The target was a bacterial PIN domain-containing protein: MSEANGTYFIDTNIWLYAFFQTESGTNKQKIARSLIENKNVVVSTQVINEVCVNLIKKALMSETEIQPLIQDFYTRYQVIEFNCQILMNASRLRQSYNLSFWDSLFVACALEAGVETLYSEDMQNGLIVSEHLRIVNPFEPSEG

The starting antibody Fv, numbered sequentially along each chain, was: VH: EVQLQQSGPELVKPGASVKMSCKASGYDSTKYLMHWVKQKPGQGLEWIGYIDPGDDSTKYNEKFKGKATLTSDKSSSTAYMELSSLTSEDSAVYYCARLDIDSYWGQGTLVTVSA VL: DIVMTQSPATLSVTPGDRVSLSCRASQSILFQVHWYRQKSHESPRLLIKYASKLDSGIPSRFSGSGSGSDFTLSINSVEPEDVGVYYCQNLFTLSATFGSGTKLEIK

Here is the predicted structure of the unmutated complex.
Amino acid sequence: MSEANGTYFIDTNIWLYAFFQTESGTNKQKIARSLIENKNVVVSTQVINEVCVNLIKKALMSETEIQPLIQDFYTRYQVIEFNCQILMNASRLRQSYNLSFWDSLFVACALEAGVETLYSEDMQNGLIVSEHLRIVNPFEPSEG
Amino acid sequence: EVQLQQSGPELVKPGASVKMSCKASGYDSTKYLMHWVKQKPGQGLEWIGYIDPGDDSTKYNEKFKGKATLTSDKSSSTAYMELSSLTSEDSAVYYCARLDIDSYWGQGTLVTVSA
Amino acid sequence: DIVMTQSPATLSVTPGDRVSLSCRASQSILFQVHWYRQKSHESPRLLIKYASKLDSGIPSRFSGSGSGSDFTLSINSVEPEDVGVYYCQNLFTLSATFGSGTKLEIK
């Protein structure tokens, strides 16, 4: 249980597994909750927005409930906000890697934060970006 | 229709062990954690630990490591807790519970440790 | 580990009073709190899910609010049947830790 030692970026789907007990209701939630318990988690404003969209749609949260949740993200975690440099870097990443528009922004924010690991279910597991950021699917076996 | 049926009360001597059961029905027990909770008379709820019946993994409150052992039997949808080296401090009601987006509790098993 | 601290320990009220029960987590747990009521000789009963959502069958006089580390359960007009002990539960981690409880009594 030492996967929570460092600082890492977590994309949206892992947050959703942590928050929603679904019919998949197995190891994915356990893994996701262990990741978000680490105080050294990094997210972007895009992640917060996507989490909020899902909480509104799936958990029927009101805006009066969403507002304090946004503050909680800023209080508990490091939040990377978009700026021109991040947008430019995301565009360069799309030239160099097979990344979707929004995934490139996650990657650009992770690089800006200086983390070595980005946890994502949907991006290419094991991809190394800019020689030092590794994209990891935490739900796959280490060699899987 | 979710139900958690616990085994009956136990009167035991100090130093002995006791094993109690919690039978789940009305849902697929392999898809949800089973939690165990202690409540001494007139006191609050104290989390002991959980077992995942799907893979038999467990997690314990540090206070109960060495005291409680959680196991499960998938074929009967039954979870078990064994308490070892009993003392008067172990006299309590013990609940099993499914604690996720919803909450379901067994009726409790009273354990009385009597010299 | 996350410690849940409840206050007050006991609350004595008159039927019809509006009351608020406090629960504080030792760190931010976002909205991941459940509230229970336990009547004498019964198992706990889920009242409020995810800090603010009433469970099915719970009267509308109950409400929950709060976020981060500070949460409140409110009863806008206490009825005699509301006597019992109220617990908050951490849902943020799989270690399902509970607060110490608030006992609600009728004068």

Every structure and effect described here came from computational prediction, not from measurement.

The first step put leucine in place of heavy-chain Tyr32, serine in place of light-chain Leu30 and arginine in place of light-chain Leu91. On the target, Tyr32 had rested against Gln21, Leu30 had touched Phe19, Leu69 and Asp72, and Leu91's backbone had hydrogen-bonded to Arg33. The complex was predicted to form far less readily, so the starting design remained the incumbent, the best so far. No reliable pose emerged. Lost hydrophobic contact, or a positive charge near the target's Arg33, may have contributed.

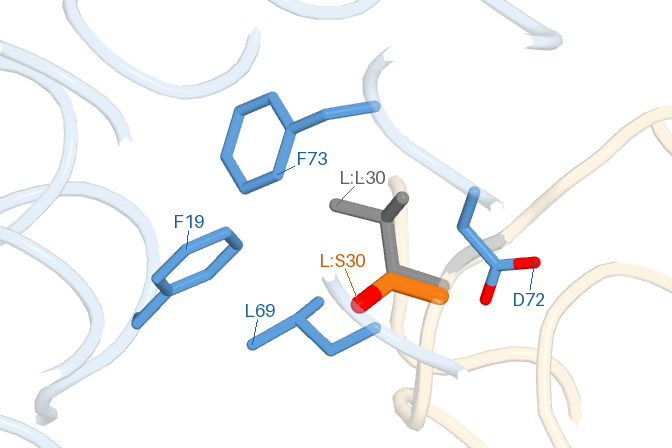
Serine in place of light-chain Leu30, overlaid on the earlier pose near target Phe19, Leu69 and Asp72, with the old side chain gray, the new one orange and target residues blue. Here and below, any dashes link polar atoms that lie close in one sampled model; the text goes by what most predictions agree on, which may be fewer bonds.

The second step tried light-chain alanine in place of Ser28, isoleucine in place of Leu30 and threonine in place of Lys53. Ser28 had contacted the target's Arg76, Leu30 its Phe19 and Leu69, and Lys53 its Leu60, Met61 and Glu65. The predicted effect on binding was strongly negative. The pose was uncertain, and although threonine could not replace lysine's salt bridge to Glu65, no single edit could be blamed.

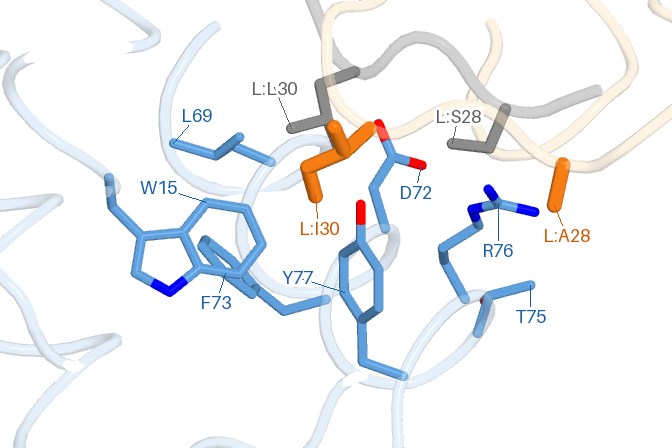
Light-chain isoleucine in place of Leu30 and alanine in place of Ser28, near target Leu69, Asp72 and Arg76.

Next came alanine in place of light-chain Thr93, which had leaned against the target's Glu37. For predicted binding, this was very harmful. There was no trustworthy pose, and that modest contact hardly explained so large a loss.

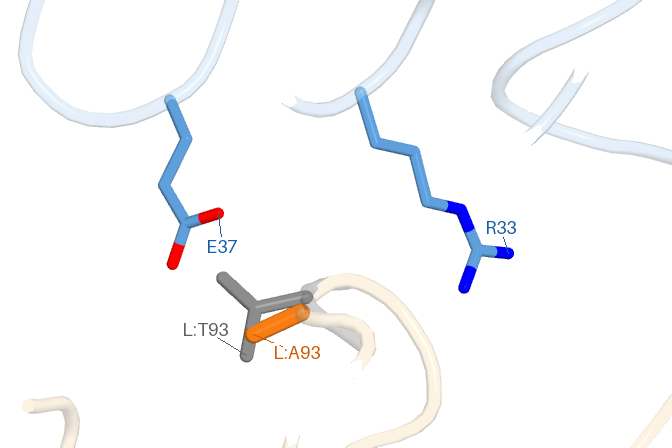
Alanine in place of light-chain Thr93, near target Arg33 and Glu37.

The fourth step combined light-chain tryptophan in place of Gln27, aspartate in place of Leu30 and phenylalanine in place of Leu94. Gln27 had hydrogen-bonded to the target's Arg76, Leu30 had sat against its Phe19, Leu69 and Asp72, and Leu94 had lain along its Lys30 and Arg33. The complex was expected to form far less readily. Its arrangement was unresolved, but a carboxylate beside hydrophobic residues and the acidic Asp72 was one plausible cause.

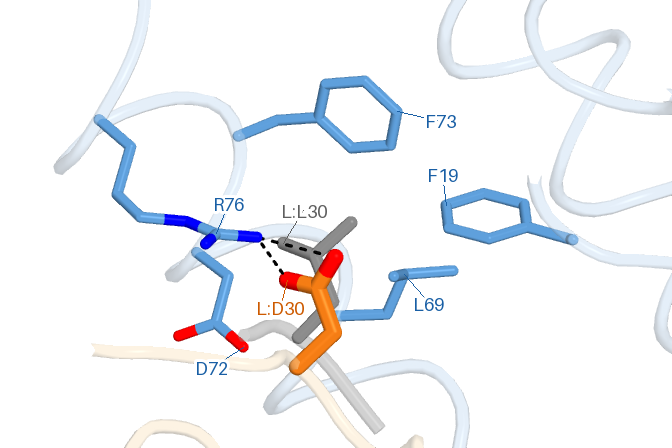
Aspartate in place of light-chain Leu30, near target Phe19, Leu69 and Asp72.

The fifth step put asparagine in place of heavy-chain Asp100, which had grazed the target's Gln21, with light-chain methionine in place of Leu91 and serine in place of Phe92. Both light-chain residues had backbone hydrogen bonds to the target's Arg33, and Phe92 also covered Ile36, Glu37 and Arg76. The computed effect on binding was sharply negative. No dependable pose was found, and losing the ring was only one possible reason.

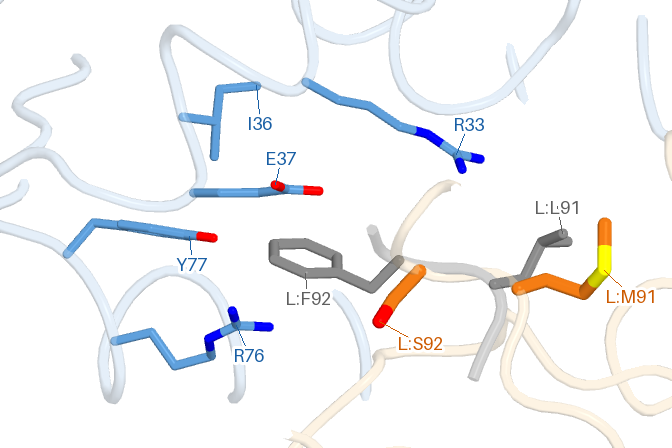
Light-chain serine in place of Phe92 and methionine in place of Leu91, near target Arg33, Ile36 and Arg76.

Then came arginine in place of light-chain Ser52, which had hydrogen-bonded to the target's Glu65. For modelled binding, the edit was harmful. The pose became uncertain. Arginine might have paired with the glutamate, but perhaps it was too long for a spot that serine already reached.

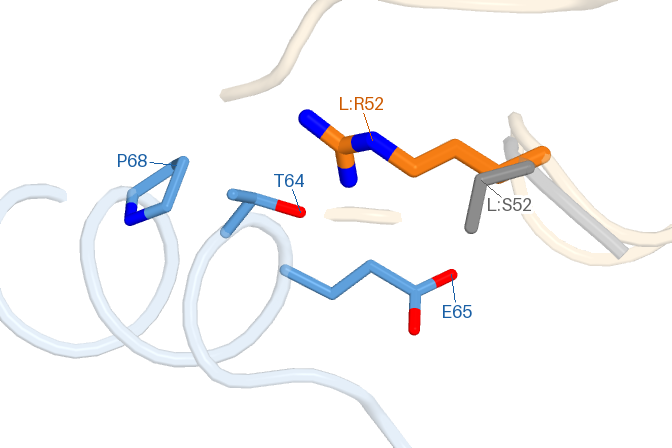
Arginine in place of light-chain Ser52, near target Glu65 and Pro68.

The seventh step tried methionine alone in place of light-chain Phe92, the ring against the target's Ile36, Glu37 and Arg76. The complex was predicted to form much less readily. With no credible pose, the explanation was tentative: a flexible hydrophobic chain seemed a poor substitute for a flat, rigid ring.

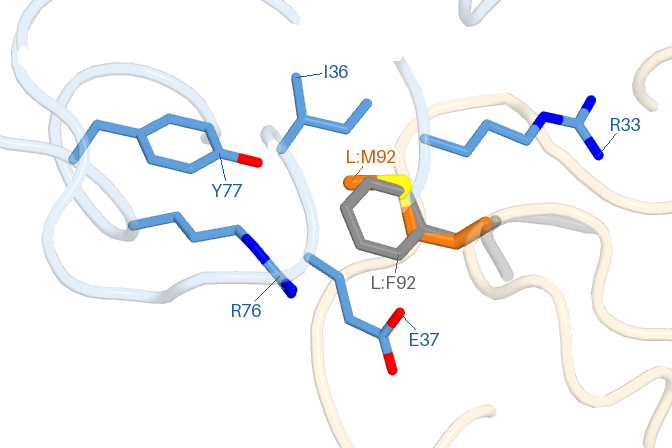
Methionine in place of light-chain Phe92, near target Ile36, Glu37 and Arg76.

The eighth step put phenylalanine in place of light-chain Leu30, the neighbor of the target's Phe19, Leu69 and Asp72. The predicted effect on binding was positive, and this design became the incumbent. The ring kept those contacts and also reached Trp15, Phe73 and Tyr77, suggesting an aromatic pocket that leucine had only partly filled. Elsewhere, heavy-chain Lys31 gained backbone hydrogen bonds with the target's Thr26 and heavy-chain Lys59 formed a salt bridge with Glu37, while light-chain Phe92 drew away from Glu37 and Arg76.

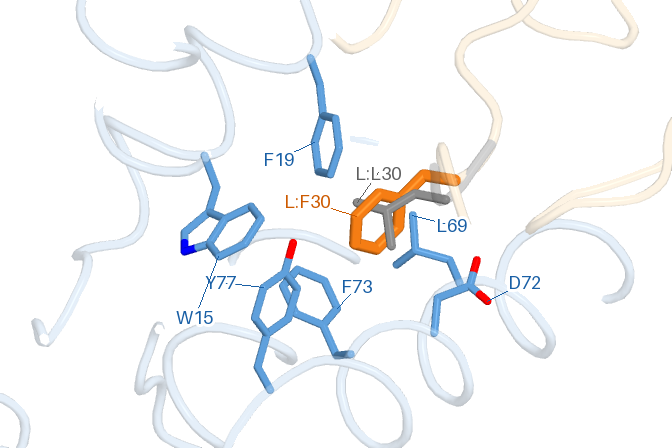
Phenylalanine in place of light-chain Leu30, among target Trp15, Phe19, Phe73 and Tyr77.

Next was methionine in place of light-chain Gln32, which had lain against the target's Phe19 and hydrogen-bonded to its backbone and to Arg33. For predicted binding, this was inconsequential, and the incumbent stayed. Methionine kept only the packing on Phe19. The heavy-chain Lys59 salt bridge and a light-chain Phe31 contact with the target's Phe20 disappeared, while light-chain Phe92 recovered its earlier contacts, so gains and losses may have cancelled.

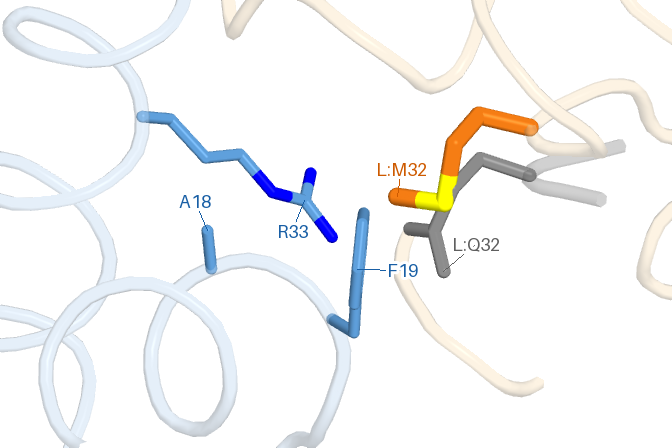
Methionine in place of light-chain Gln32, near target Phe19 and Arg33.

The tenth step put asparagine in place of light-chain Leu94, which had rested on the target's Lys30 and Arg33. The complex was expected to form more readily, and this became the incumbent. Asparagine preserved that packing and added hydrogen bonds to the target's Ser34 and Lys30 backbone, so an amide probably suited this polar stretch of helix better. Heavy-chain Ile101 also gained a backbone hydrogen bond to the target's Gln21. The gain came despite light-chain Asp1 approaching the like-charged target Glu37 and light-chain Phe31 leaving Met61.

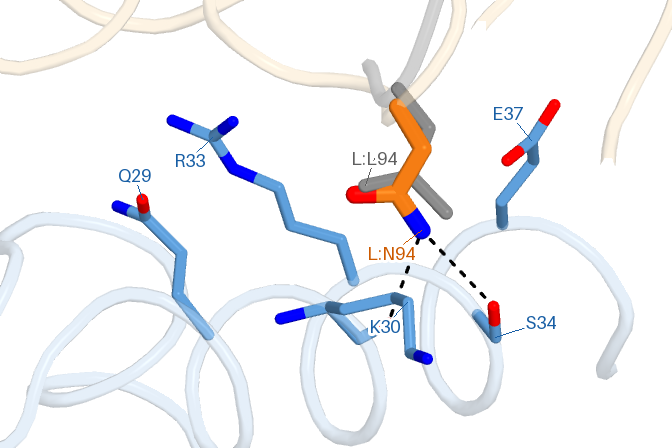
Asparagine in place of light-chain Leu94, near target Lys30, Arg33 and Ser34.

The eleventh step retried methionine in place of light-chain Gln32, which still contacted the target's Phe19 and Arg33. The computed effect on binding was neutral, and the edit was set aside. Methionine again packed without hydrogen bonding. Light-chain Phe31 regained the target's Met61, while heavy-chain Leu33 and Ile101 lost backbone hydrogen bonds to Thr26 and Gln21, apparently another even trade.

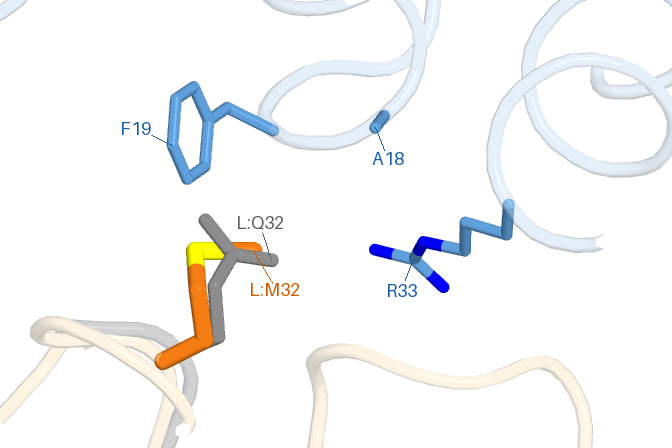
Methionine in place of light-chain Gln32, beside target Ala18, Phe19 and Arg33.

The twelfth step combined serine in place of heavy-chain Ile101, glycine in place of light-chain Ser28 and methionine in place of light-chain Gln32. On the target, Ile101 had contacted Gln21, Ser28 had hydrogen-bonded to Asp72 and Arg76, and Gln32 to Phe19 and Arg33. For predicted binding, the combination was beneficial, and all three edits entered the incumbent. Ser101 kept isoleucine's contacts and added a side-chain hydrogen bond to Gln21. Gly28 only brushed Arg76, Met32 rested on Phe19, and light-chain Phe31 regained the target's Met61. The new hydrogen bond was a plausible contributor, but the credit could not be divided.

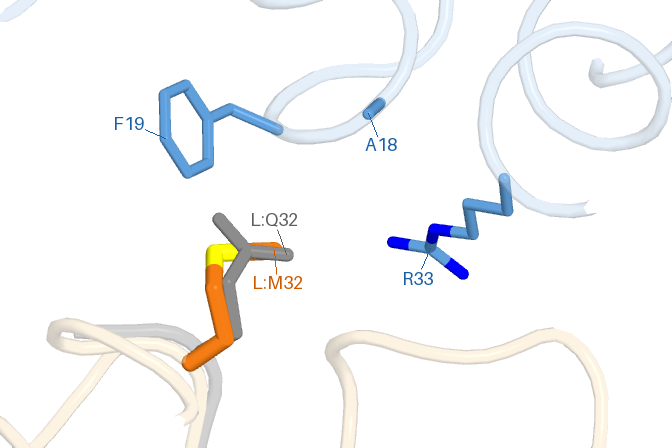
Methionine in place of light-chain Gln32, with target Ala18, Phe19 and Arg33.

Then came methionine in place of heavy-chain Leu33, with light-chain threonine in place of Ser52 and phenylalanine in place of Leu91. Leu33 had skimmed the target's Thr26 and Lys30, Ser52 had hydrogen-bonded to Glu65, and Leu91's backbone to Arg33. The complex was predicted to form about as readily, so the incumbent stood. Met33 settled against Lys30 and both hydrogen bonds survived, probably because threonine retained a hydroxyl and position 91 worked through its backbone.

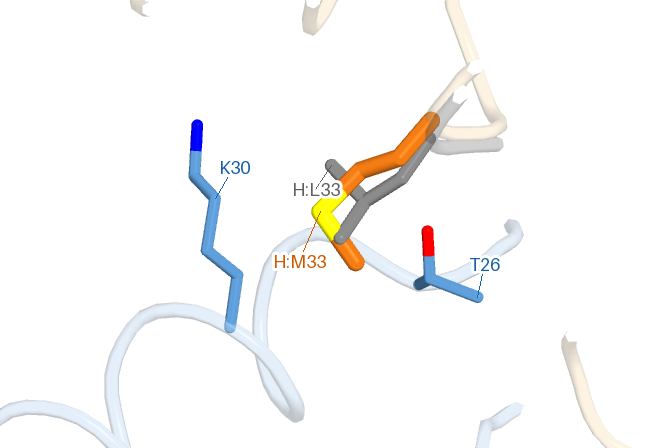
Methionine in place of heavy-chain Leu33, near target Thr26 and Lys30.

The fourteenth step put phenylalanine in place of heavy-chain Tyr32, which now lay against the target's Gly25 and Thr26. The modelled effect on binding was neutral, and tyrosine was retained. Phenylalanine made the same contacts, suggesting that the hydroxyl added little.

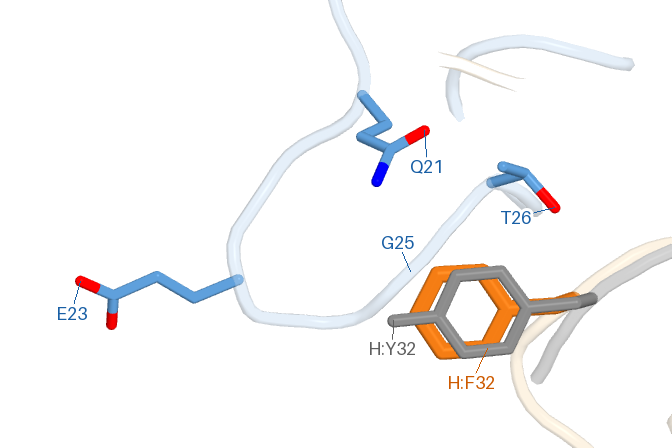
Phenylalanine in place of heavy-chain Tyr32, near target Gly25 and Thr26.

The best design overall came from the twelfth step, with a confidently modelled interface and far better predicted binding than the start. It carried the new light-chain Gly28, Phe30, Met32 and Asn94, and heavy-chain Ser101.

Its sequence was: VH: EVQLQQSGPELVKPGASVKMSCKASGYDSTKYLMHWVKQKPGQGLEWIGYIDPGDDSTKYNEKFKGKATLTSDKSSSTAYMELSSLTSEDSAVYYCARLDSDSYWGQGTLVTVSA VL: DIVMTQSPATLSVTPGDRVSLSCRASQGIFFMVHWYRQKSHESPRLLIKYASKLDSGIPSRFSGSGSGSDFTLSINSVEPEDVGVYYCQNLFTNSATFGSGTKLEIK

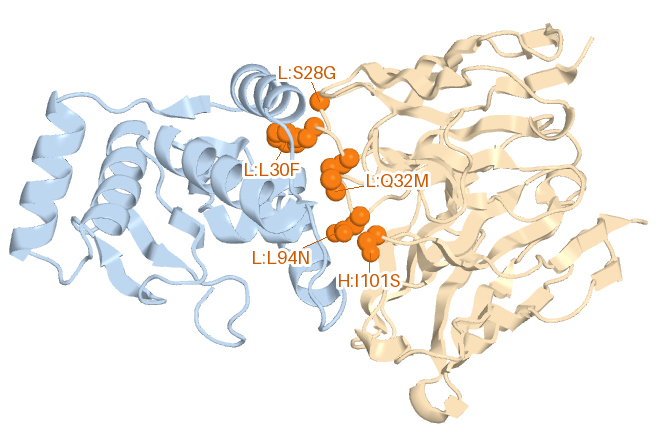
The whole final complex, with the target pale blue, the binder pale orange and side chains that differ from the start as orange spheres.

Taken together, the predictions favored aromatic rings at the hydrophobic center of the site: light-chain Phe30 among the target's Trp15, Phe19, Phe73 and Tyr77, and light-chain Phe92 against its Phe19 and Ile36. Around these they favored compact polar residues: light-chain Asn94 by the target's Ser34, a small hydroxyl at light-chain 52 for Glu65, light-chain Thr93 by Glu37 and, less certainly, heavy-chain Ser101 by Gln21. Light-chain Phe31 on the target's Phe19 and Leu69, and heavy-chain Asp52 and Asp55 paired with its Lys30, also featured in the interface but were never varied.

Light-chain 32 accepted glutamine or methionine, and heavy-chain 32 either tyrosine or phenylalanine. The edits to avoid, by these predictions, were in the light chain: methionine in place of Phe92, alanine in place of Thr93 and arginine in place of Ser52. Serine, isoleucine and aspartate at light-chain 30 also fared poorly, though always alongside other edits.